# Exploring a minibinder against adenine phosphoribosyltransferase

The surface this binder covers on adenine phosphoribosyltransferase, a purine salvage enzyme, combines an exposed strand edge with neighboring loops and short stretches of helix. The binder has 69 residues and meets this surface with three strands and two helices.

Target sequence: MDQKNKCNLDLKSRIRRIPEFKGVVFWDITPLLKESQCFKDCIKRLADHYREKSIDVIVSNEARGFIVGAALAYELGVGFIPIRKKGKLPYTCIDLTYKKEYECDTIEIHEDAIEKNQKVLLIDDLLATGGTIKANIDLVEKLGGEVVGIGFLIELDYLDGRKNIGDKYDIFSLIHYKNTDL

Starting binder sequence: DEIEEIVEFIAERFDLSEEQIEELREFLKENPDGEFKVMVIPLEDGDSLLLVVHANEDGEIESLQLFVQ

In silico complex, binder last:
Amino acid sequence: MDQKNKCNLDLKSRIRRIPEFKGVVFWDITPLLKESQCFKDCIKRLADHYREKSIDVIVSNEARGFIVGAALAYELGVGFIPIRKKGKLPYTCIDLTYKKEYECDTIEIHEDAIEKNQKVLLIDDLLATGGTIKANIDLVEKLGGEVVGIGFLIELDYLDGRKNIGDKYDIFSLIHYKNTDL
Amino acid sequence: DEIEEIVEFIAERFDLSEEQIEELREFLKENPDGEFKVMVIPLEDGDSLLLVVHANEDGEIESLQLFVQ
């Protein structure tokens, strides 16, 4: 093993905390993505978790989910399927409207994206309350796909997204933020 | 007041519509049901702004965390 290429990073230290104004804090993951060894390490850790699973395709929601999902799909040697906001994909789609915290949003996937009984890994950058990923699950299952895992770079543990998604899924997150980290 | 200052900051920073500004103002004034309340604001470029507000035991805003999705 080439130790010069080993990344021994505290991944949380690569997420930039920007105090802005009167207790407003902006969290920026760009340093994590920009540093090649950090990004490679993130993808390798996700791949190590999923390598033993039988996965046919990775599905991610726009926009930042594409970055992680596509890189992991390449690393695992499987295909990648995007979910986008309604109107963004050409060709024939199925869609689903779901309630976010303050608004509804409609997402879509190509009608031919997933074959019945294909094993799907859902990958996104952030797990907050779980609303978006629940909608992604519903869309995949509408096409007859089987969600075999759900992975994230970052999880905000204090928002209970895991509880909102439910216990039947393998939910794996690389970086956990707890109440005490704020 | 501080809520209006926060609304102006976020609205200018993310170019929010008048409707989004009013929704944000109302969100920040609401008493949370728990320690945290969460709002997601769609942005014009297809991104979304995730707002996580932490309130103290008296319902006062202690912090606001912003993430772009």

All structures and binding outcomes here are computer predictions, not laboratory measurements. Each variant mutates the binder and is compared with the reference, the best design up to that point.

## 1. Ile6Met

Should we expect Ile6Met to boost binding?

Prediction: No, expect no change. In the binder's first helix, Ile6 rests against target Val24. The longer methionine also reaches target Phe21, but the added contact brings no clear benefit, and isoleucine stays.

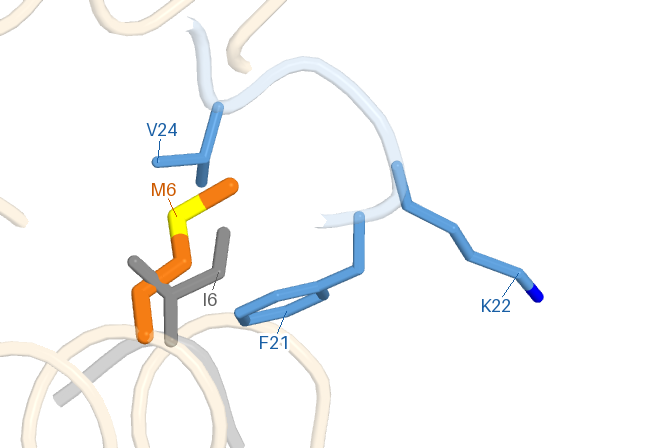
Ile6Met beside target Phe21, Lys22 and Val24, with the old side chain gray, the new one orange and target residues blue. Dashes in these pictures mark polar contacts in a single prediction; some don't hold up in repeat predictions, and the text doesn't count them.

## 2. Glu5Lys and Leu66His

Do Glu5Lys and Leu66His strengthen binding?

Prediction: No, predicted binding gets weaker. Reversing the charge at position 5 removes a salt bridge to target Lys22. On the binder's third strand, His66 keeps the backbone hydrogen bonds to target Val25 and Trp27 but loses leucine's packing against Val24. Either loss could be responsible, and both mutations are dropped.

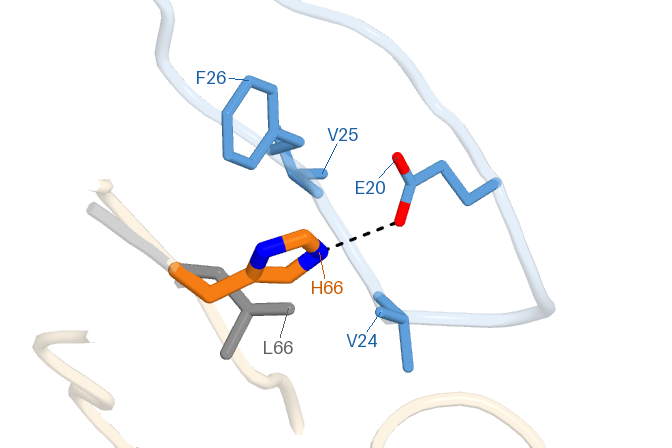
Leu66His with target Glu20, Val24, Val25 and Phe26.

## 3. Arg13Lys and Phe36Leu

Compared with the reference, does the version with Arg13Lys and Phe36Leu bind better?

Prediction: No, computed binding is on a par. The first helix loses its salt bridge from Arg13 to target Glu20. On the first strand, Phe36 touches target Tyr158, Leu159, Asn179 and Leu182, whereas the smaller leucine reaches only Tyr158. The lost contacts appear dispensable, but with nothing gained, the reference stands.

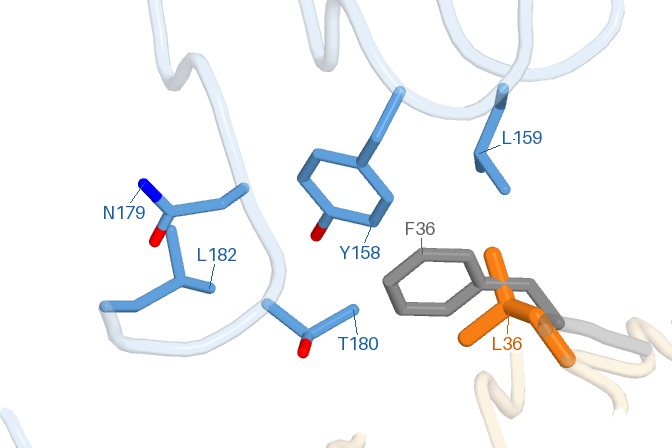
Phe36Leu with target Tyr158, Leu159, Asn179, Thr180 and Leu182.

## 4. Arg13Glu and Gln65Ser

Is the variant with Arg13Glu and Gln65Ser predicted to be the better binder?

Prediction: No, it is predicted to be comparable. The salt bridge to target Glu20 disappears again. On the third strand, serine keeps a hydrogen bond to target Trp27 while giving up glutamine's packing against Trp27 and Leu182. Neither mutation is kept.

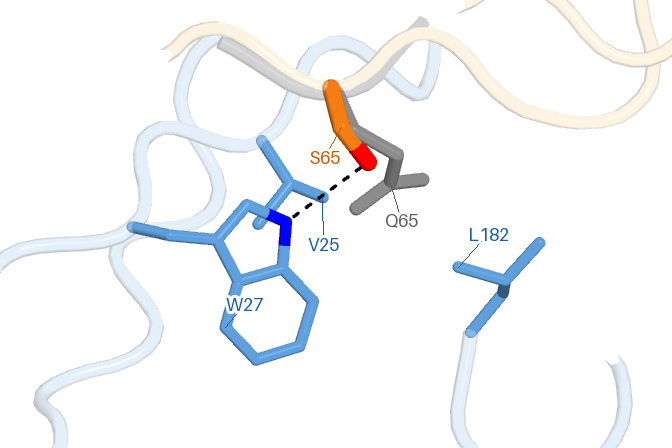
Gln65Ser with target Val25, Trp27 and Leu182.

## 5. Phe9Lys and Gly59Asp

Do Phe9Lys and Gly59Asp leave binding unchanged?

Prediction: Yes, modelled binding is essentially unchanged. Phe9, in the binder's first helix, lies against target Glu20 and Phe21. Lysine still meets Phe21, perhaps through the hydrocarbon part of its side chain. Loop position 59 has no lasting target contact in either form. The reference stays.

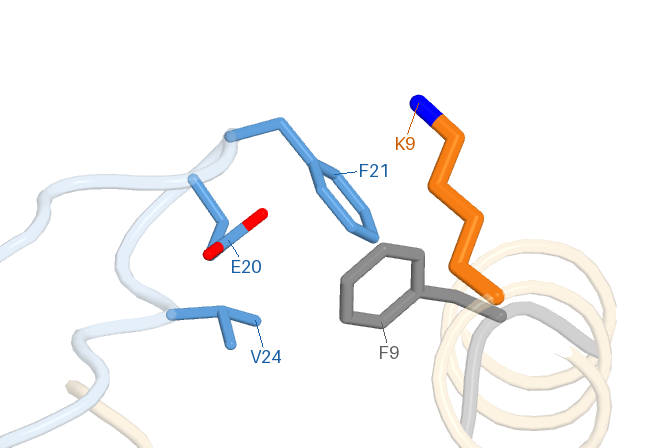
Phe9Lys with target Glu20, Phe21 and Val24.

## 6. Leu64Asn and Phe67Val

Should we expect Leu64Asn and Phe67Val to boost binding?

Prediction: No, expect a steep decline. On the reference's third strand, Leu64 leans on target Val24 and forms backbone hydrogen bonds with Gly23 and Val25. Binder Phe67 sits against target Trp27, Leu126 and Leu156.

The variant cannot be placed reliably on the target, so its contacts are unknown. Making one side chain polar and shrinking the other probably removes important hydrophobic packing, though their effects cannot be separated. Both are dropped.

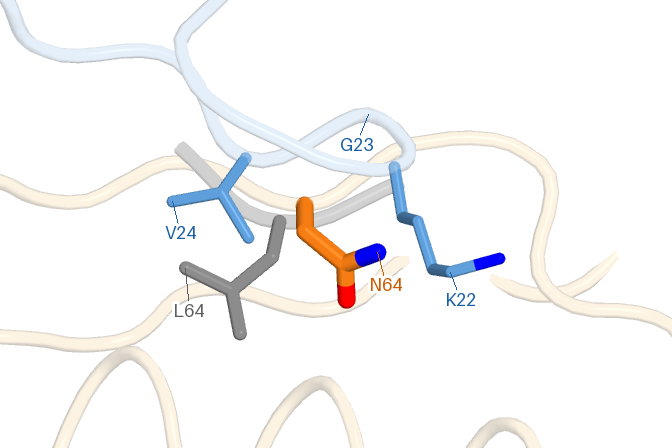
Leu64Asn with target Lys22, Gly23 and Val24.

## 7. Gln65Asn

Does Gln65Asn strengthen binding?

Prediction: Yes, predicted binding is stronger. Asparagine is one carbon shorter, yet keeps the hydrogen bond to target Trp27 and the packing against Trp27 and Leu182. Nearby, binder Val52 gains contact with target Tyr158, while binder Phe36 loses target Leu182. The shorter amide may let the sheet settle more comfortably. This variant becomes the reference.

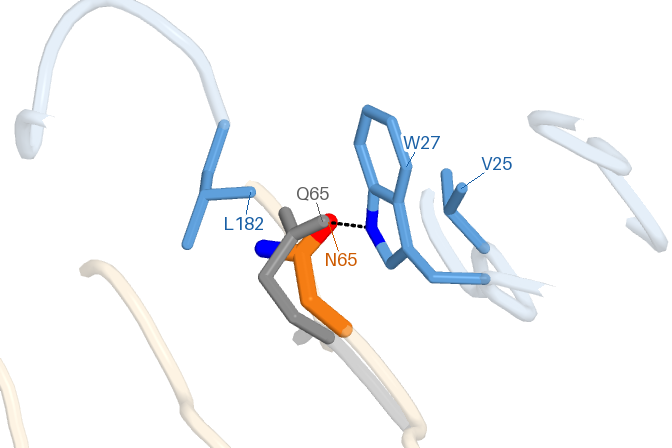
Gln65Asn with target Val25, Trp27 and Leu182.

## 8. Asn65Ile

Compared with the reference, does the Asn65Ile version bind better?

Prediction: No, computed binding declines. Isoleucine touches target Trp27, but its side chain cannot hydrogen bond. Among other shifts, binder Phe67 loses target Leu156 and binder Val68 loses target Arg64. Glutamine, serine and asparagine all make the hydrogen bond, which suggests that a polar group is useful here. Asparagine stays.

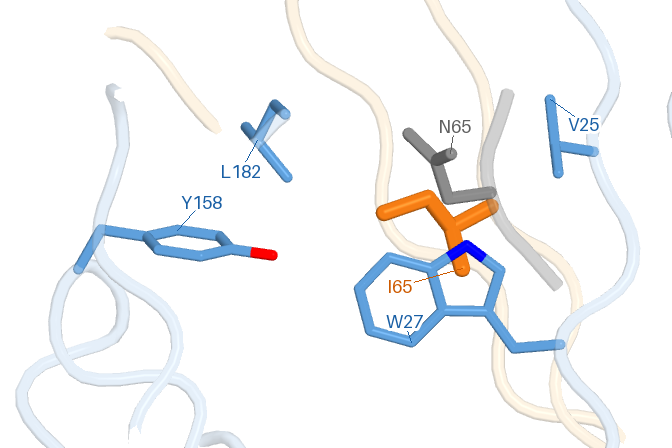
Asn65Ile with target Val25, Trp27, Tyr158 and Leu182.

## 9. Leu64Phe

Is the Leu64Phe variant predicted to be the better binder?

Prediction: No, it is predicted to be worse. Phenylalanine preserves the backbone pairing and the contact with target Val24, so the local contacts do not explain the decline. Farther along the strand, binder Gln69 loses a hydrogen bond to the backbone of target Leu126, possibly because the bulky ring shifts the fit. The mutation is dropped.

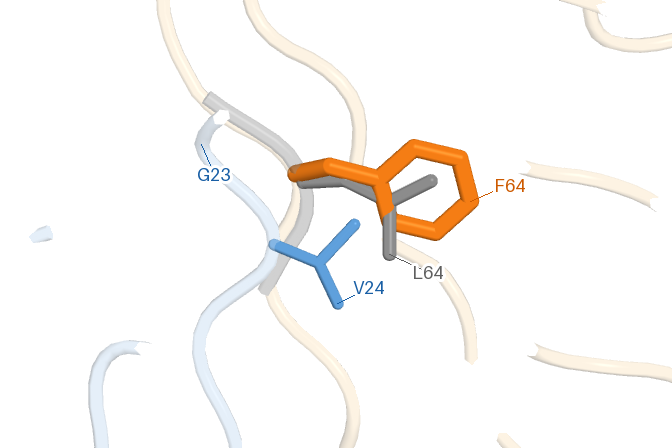
Leu64Phe with target Gly23 and Val24.

## 10. Glu5Lys and Glu62Arg

Do Glu5Lys and Glu62Arg leave binding unchanged?

Prediction: Yes, modelled binding holds steady. Position 5 loosens its contact with target Phe21, while third-strand position 62, previously free of the target, now grazes its Gly23 and Leu182. Neither mutation is kept. Since Glu5Lys is tolerated here, Leu66His is the likelier cause of the decline in variant 2, although neither is tested alone.

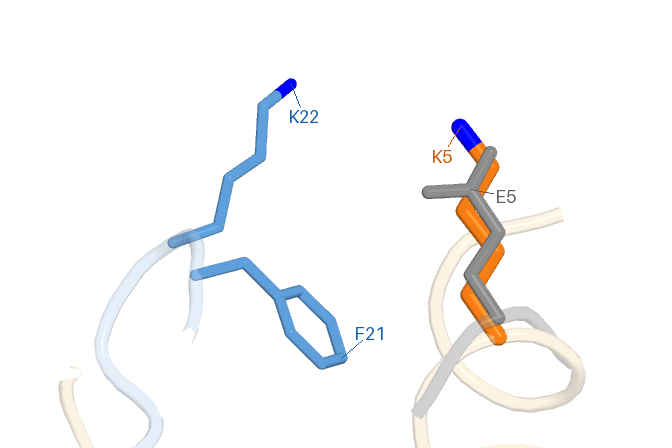
Glu5Lys with target Phe21 and Lys22.

## 11. Asp47Glu and Phe67Trp

Should we expect Asp47Glu and Phe67Trp to boost binding?

Prediction: Yes, a boost is expected. On the binder's second strand, Asp47 only brushes the target, but the longer glutamate rests against target Ala63 and forms a salt bridge with Arg64. At position 67, tryptophan retains target Trp27, Leu126 and Leu156, gives up Leu182, and adds Ile154 and Tyr177.

Better charge pairing, fuller hydrophobic packing or both could explain the gain. The pair enters the reference.

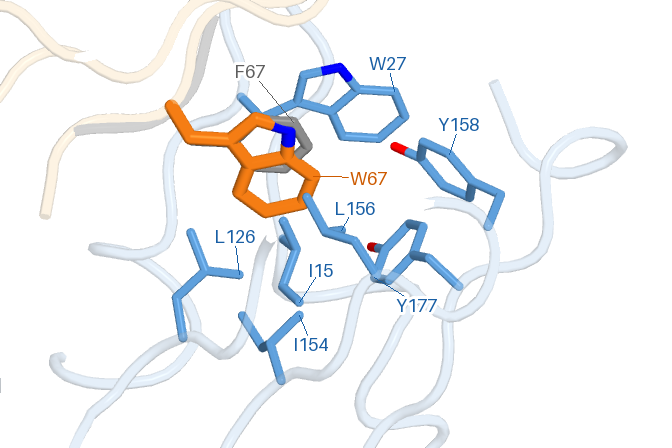
Phe67Trp with target Ile15, Trp27, Leu126, Ile154, Leu156, Tyr158 and Tyr177.

## 12. Leu64Ile and Val68Leu

Do Leu64Ile and Val68Leu strengthen binding?

Prediction: Yes, they strengthen predicted binding. Position 64 still meets target Val24 and pairs with Val25, and it regains a backbone hydrogen bond to Gly23 that the reference lacks. Isoleucine branches near the backbone and favors strands, which may help. Position 68 touches target Phe26 and Arg64 both before and after. The mutations are carried forward together, with their separate contributions unknown.

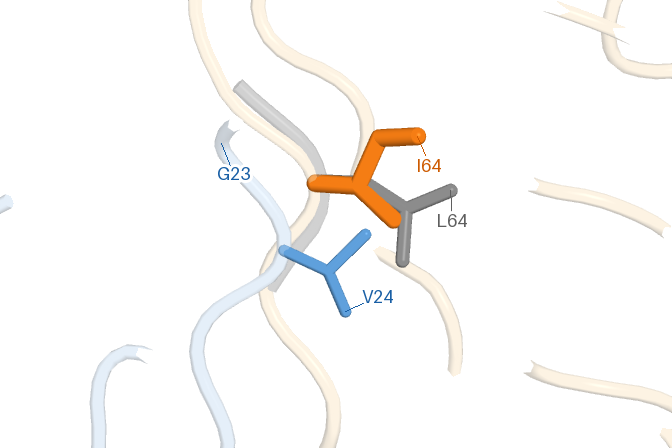
Leu64Ile with target Gly23 and Val24.

## 13. His54Lys and Ser63Gln

Compared with the reference, does the version with His54Lys and Ser63Gln bind better?

Prediction: Yes, computed binding improves. Both original residues only skim the target. Lys54, on the binder's second strand, now hydrogen bonds to target Asn179. Gln63, on its third, hydrogen bonds to target Arg17 and lies against Val25. Longer polar side chains seem to reach partners that the old ones miss. Either may drive the gain, and both are kept.

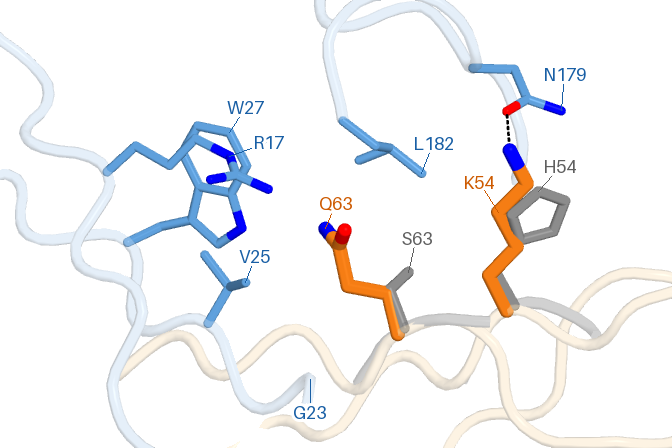
Ser63Gln and His54Lys with target Arg17, Gly23, Val25, Trp27, Asn179 and Leu182.

## 14. Gly46Ile

Is the Gly46Ile variant predicted to be the better binder?

Prediction: No, it is predicted to be worse. Gly46, on the binder's second strand, makes a backbone hydrogen bond to target Lys85. Isoleucine trades this for contact with target Ala63, which binder Glu47 then loses. A bulky side chain may crowd this spot, and glycine stays.

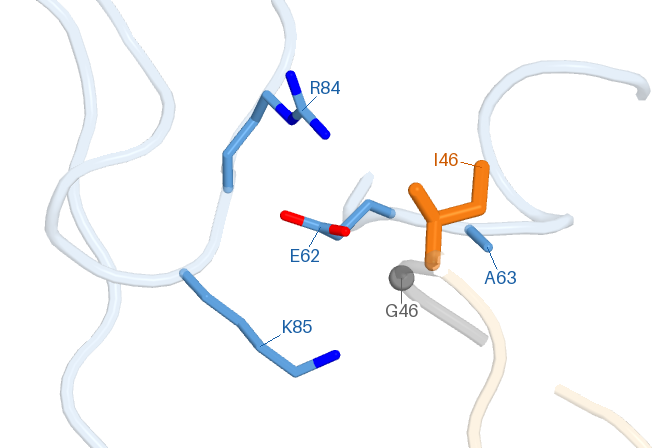
Gly46Ile with target Glu62, Ala63, Arg84 and Lys85.

## 15. Glu23Met and Phe27Met

Do Glu23Met and Phe27Met leave binding unchanged?

Prediction: Yes, modelled binding is much the same. In the binder's second helix, replacing Glu23 removes a negative charge near target Glu103. Methionine at position 27 lies against target Tyr102, as phenylalanine does. Despite relieving an apparent repulsion, the pair offers no net gain and is set aside.

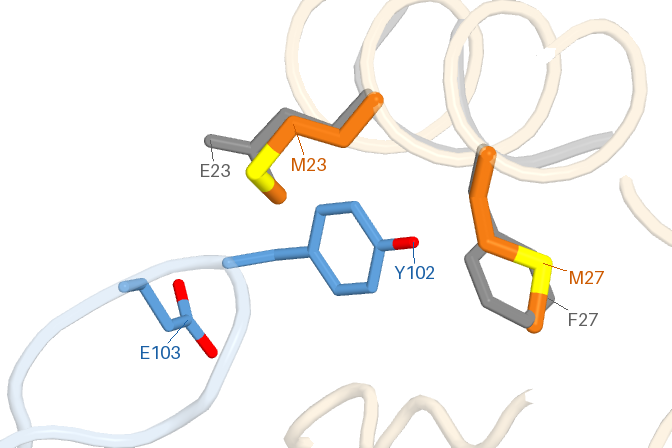
Glu23Met and Phe27Met with target Tyr102 and Glu103.

## 16. Glu26Asp and Lys29Arg

Should we expect Glu26Asp and Lys29Arg to boost binding?

Prediction: No, expect no change. Both second-helix mutations preserve charge. Before and after, position 26 only grazes target Tyr102, and position 29 makes no lasting target contact. The reference stands.

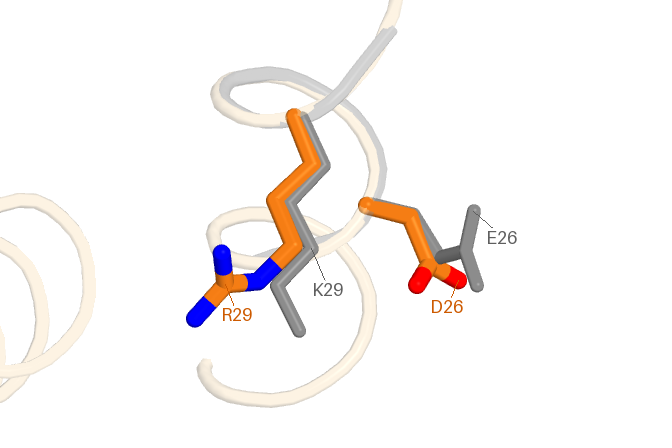
Glu26Asp and Lys29Arg, with no target residue near enough to draw.

## 17. Glu26Asp

Does Glu26Asp alone strengthen binding?

Prediction: No, predicted binding stays about the same. Either acidic side chain makes only glancing contact with target Tyr102, so length probably matters little here. Glutamate stays.

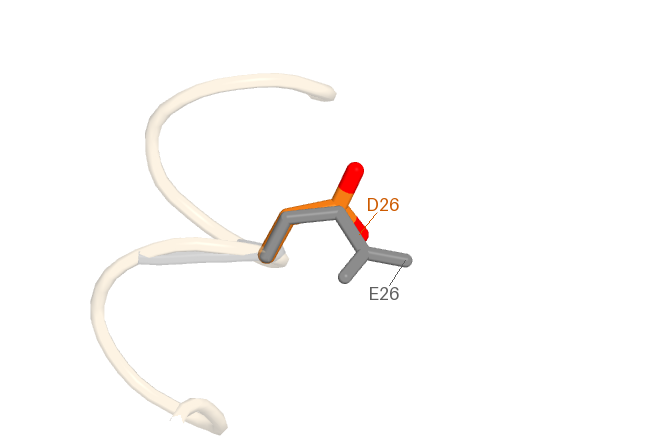
Glu26Asp, with no target residue near enough to draw.

## What this target wants from a binder

The best design is variant 13, which carries Asp47Glu, His54Lys, Ser63Gln, Leu64Ile, Gln65Asn, Phe67Trp and Val68Leu. It is predicted to bind far better than the starting design, and its interface is modelled with confidence.

Final binder sequence: DEIEEIVEFIAERFDLSEEQIEELREFLKENPDGEFKVMVIPLEDGESLLLVVKANEDGEIEQINLWLQ

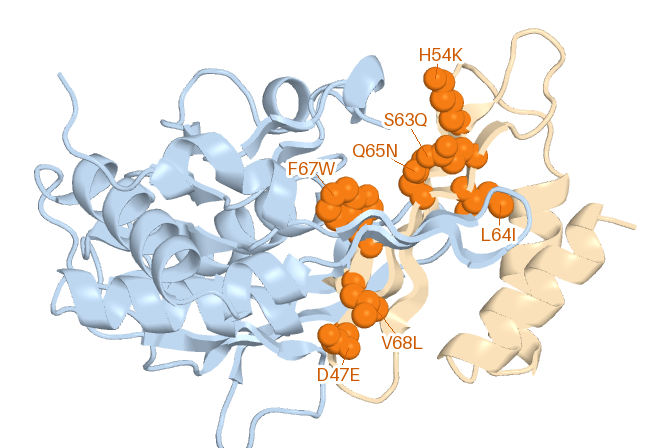
The final complex, with the target pale blue, the binder pale orange and side chains that differ from the start as orange spheres.

The predictions favor a binder whose third strand pairs with the target's backbone at Gly23, Val25 and Trp27. Along that strand, they favor isoleucine at 64, leucine at 66 and 68, and a large aromatic at 67 to cover the hydrophobic patch around target Trp27, Leu126 and Leu156. Position 65 does best with asparagine, a compact hydrogen bonding partner for target Trp27.

Around this core, the favored design uses polar side chains with reach: binder Glu47 for target Arg64, binder Lys54 for target Asn179, and binder Gln63 for target Arg17. Apart from Gln65Asn, the gains come from paired mutations, so individual credit remains uncertain.

The helix mutations tried bring no predicted gain. The predictions argue against isoleucine at 46 or 65, phenylalanine at 64, probably histidine at 66, and above all a polar residue at 64 combined with a small one at 67.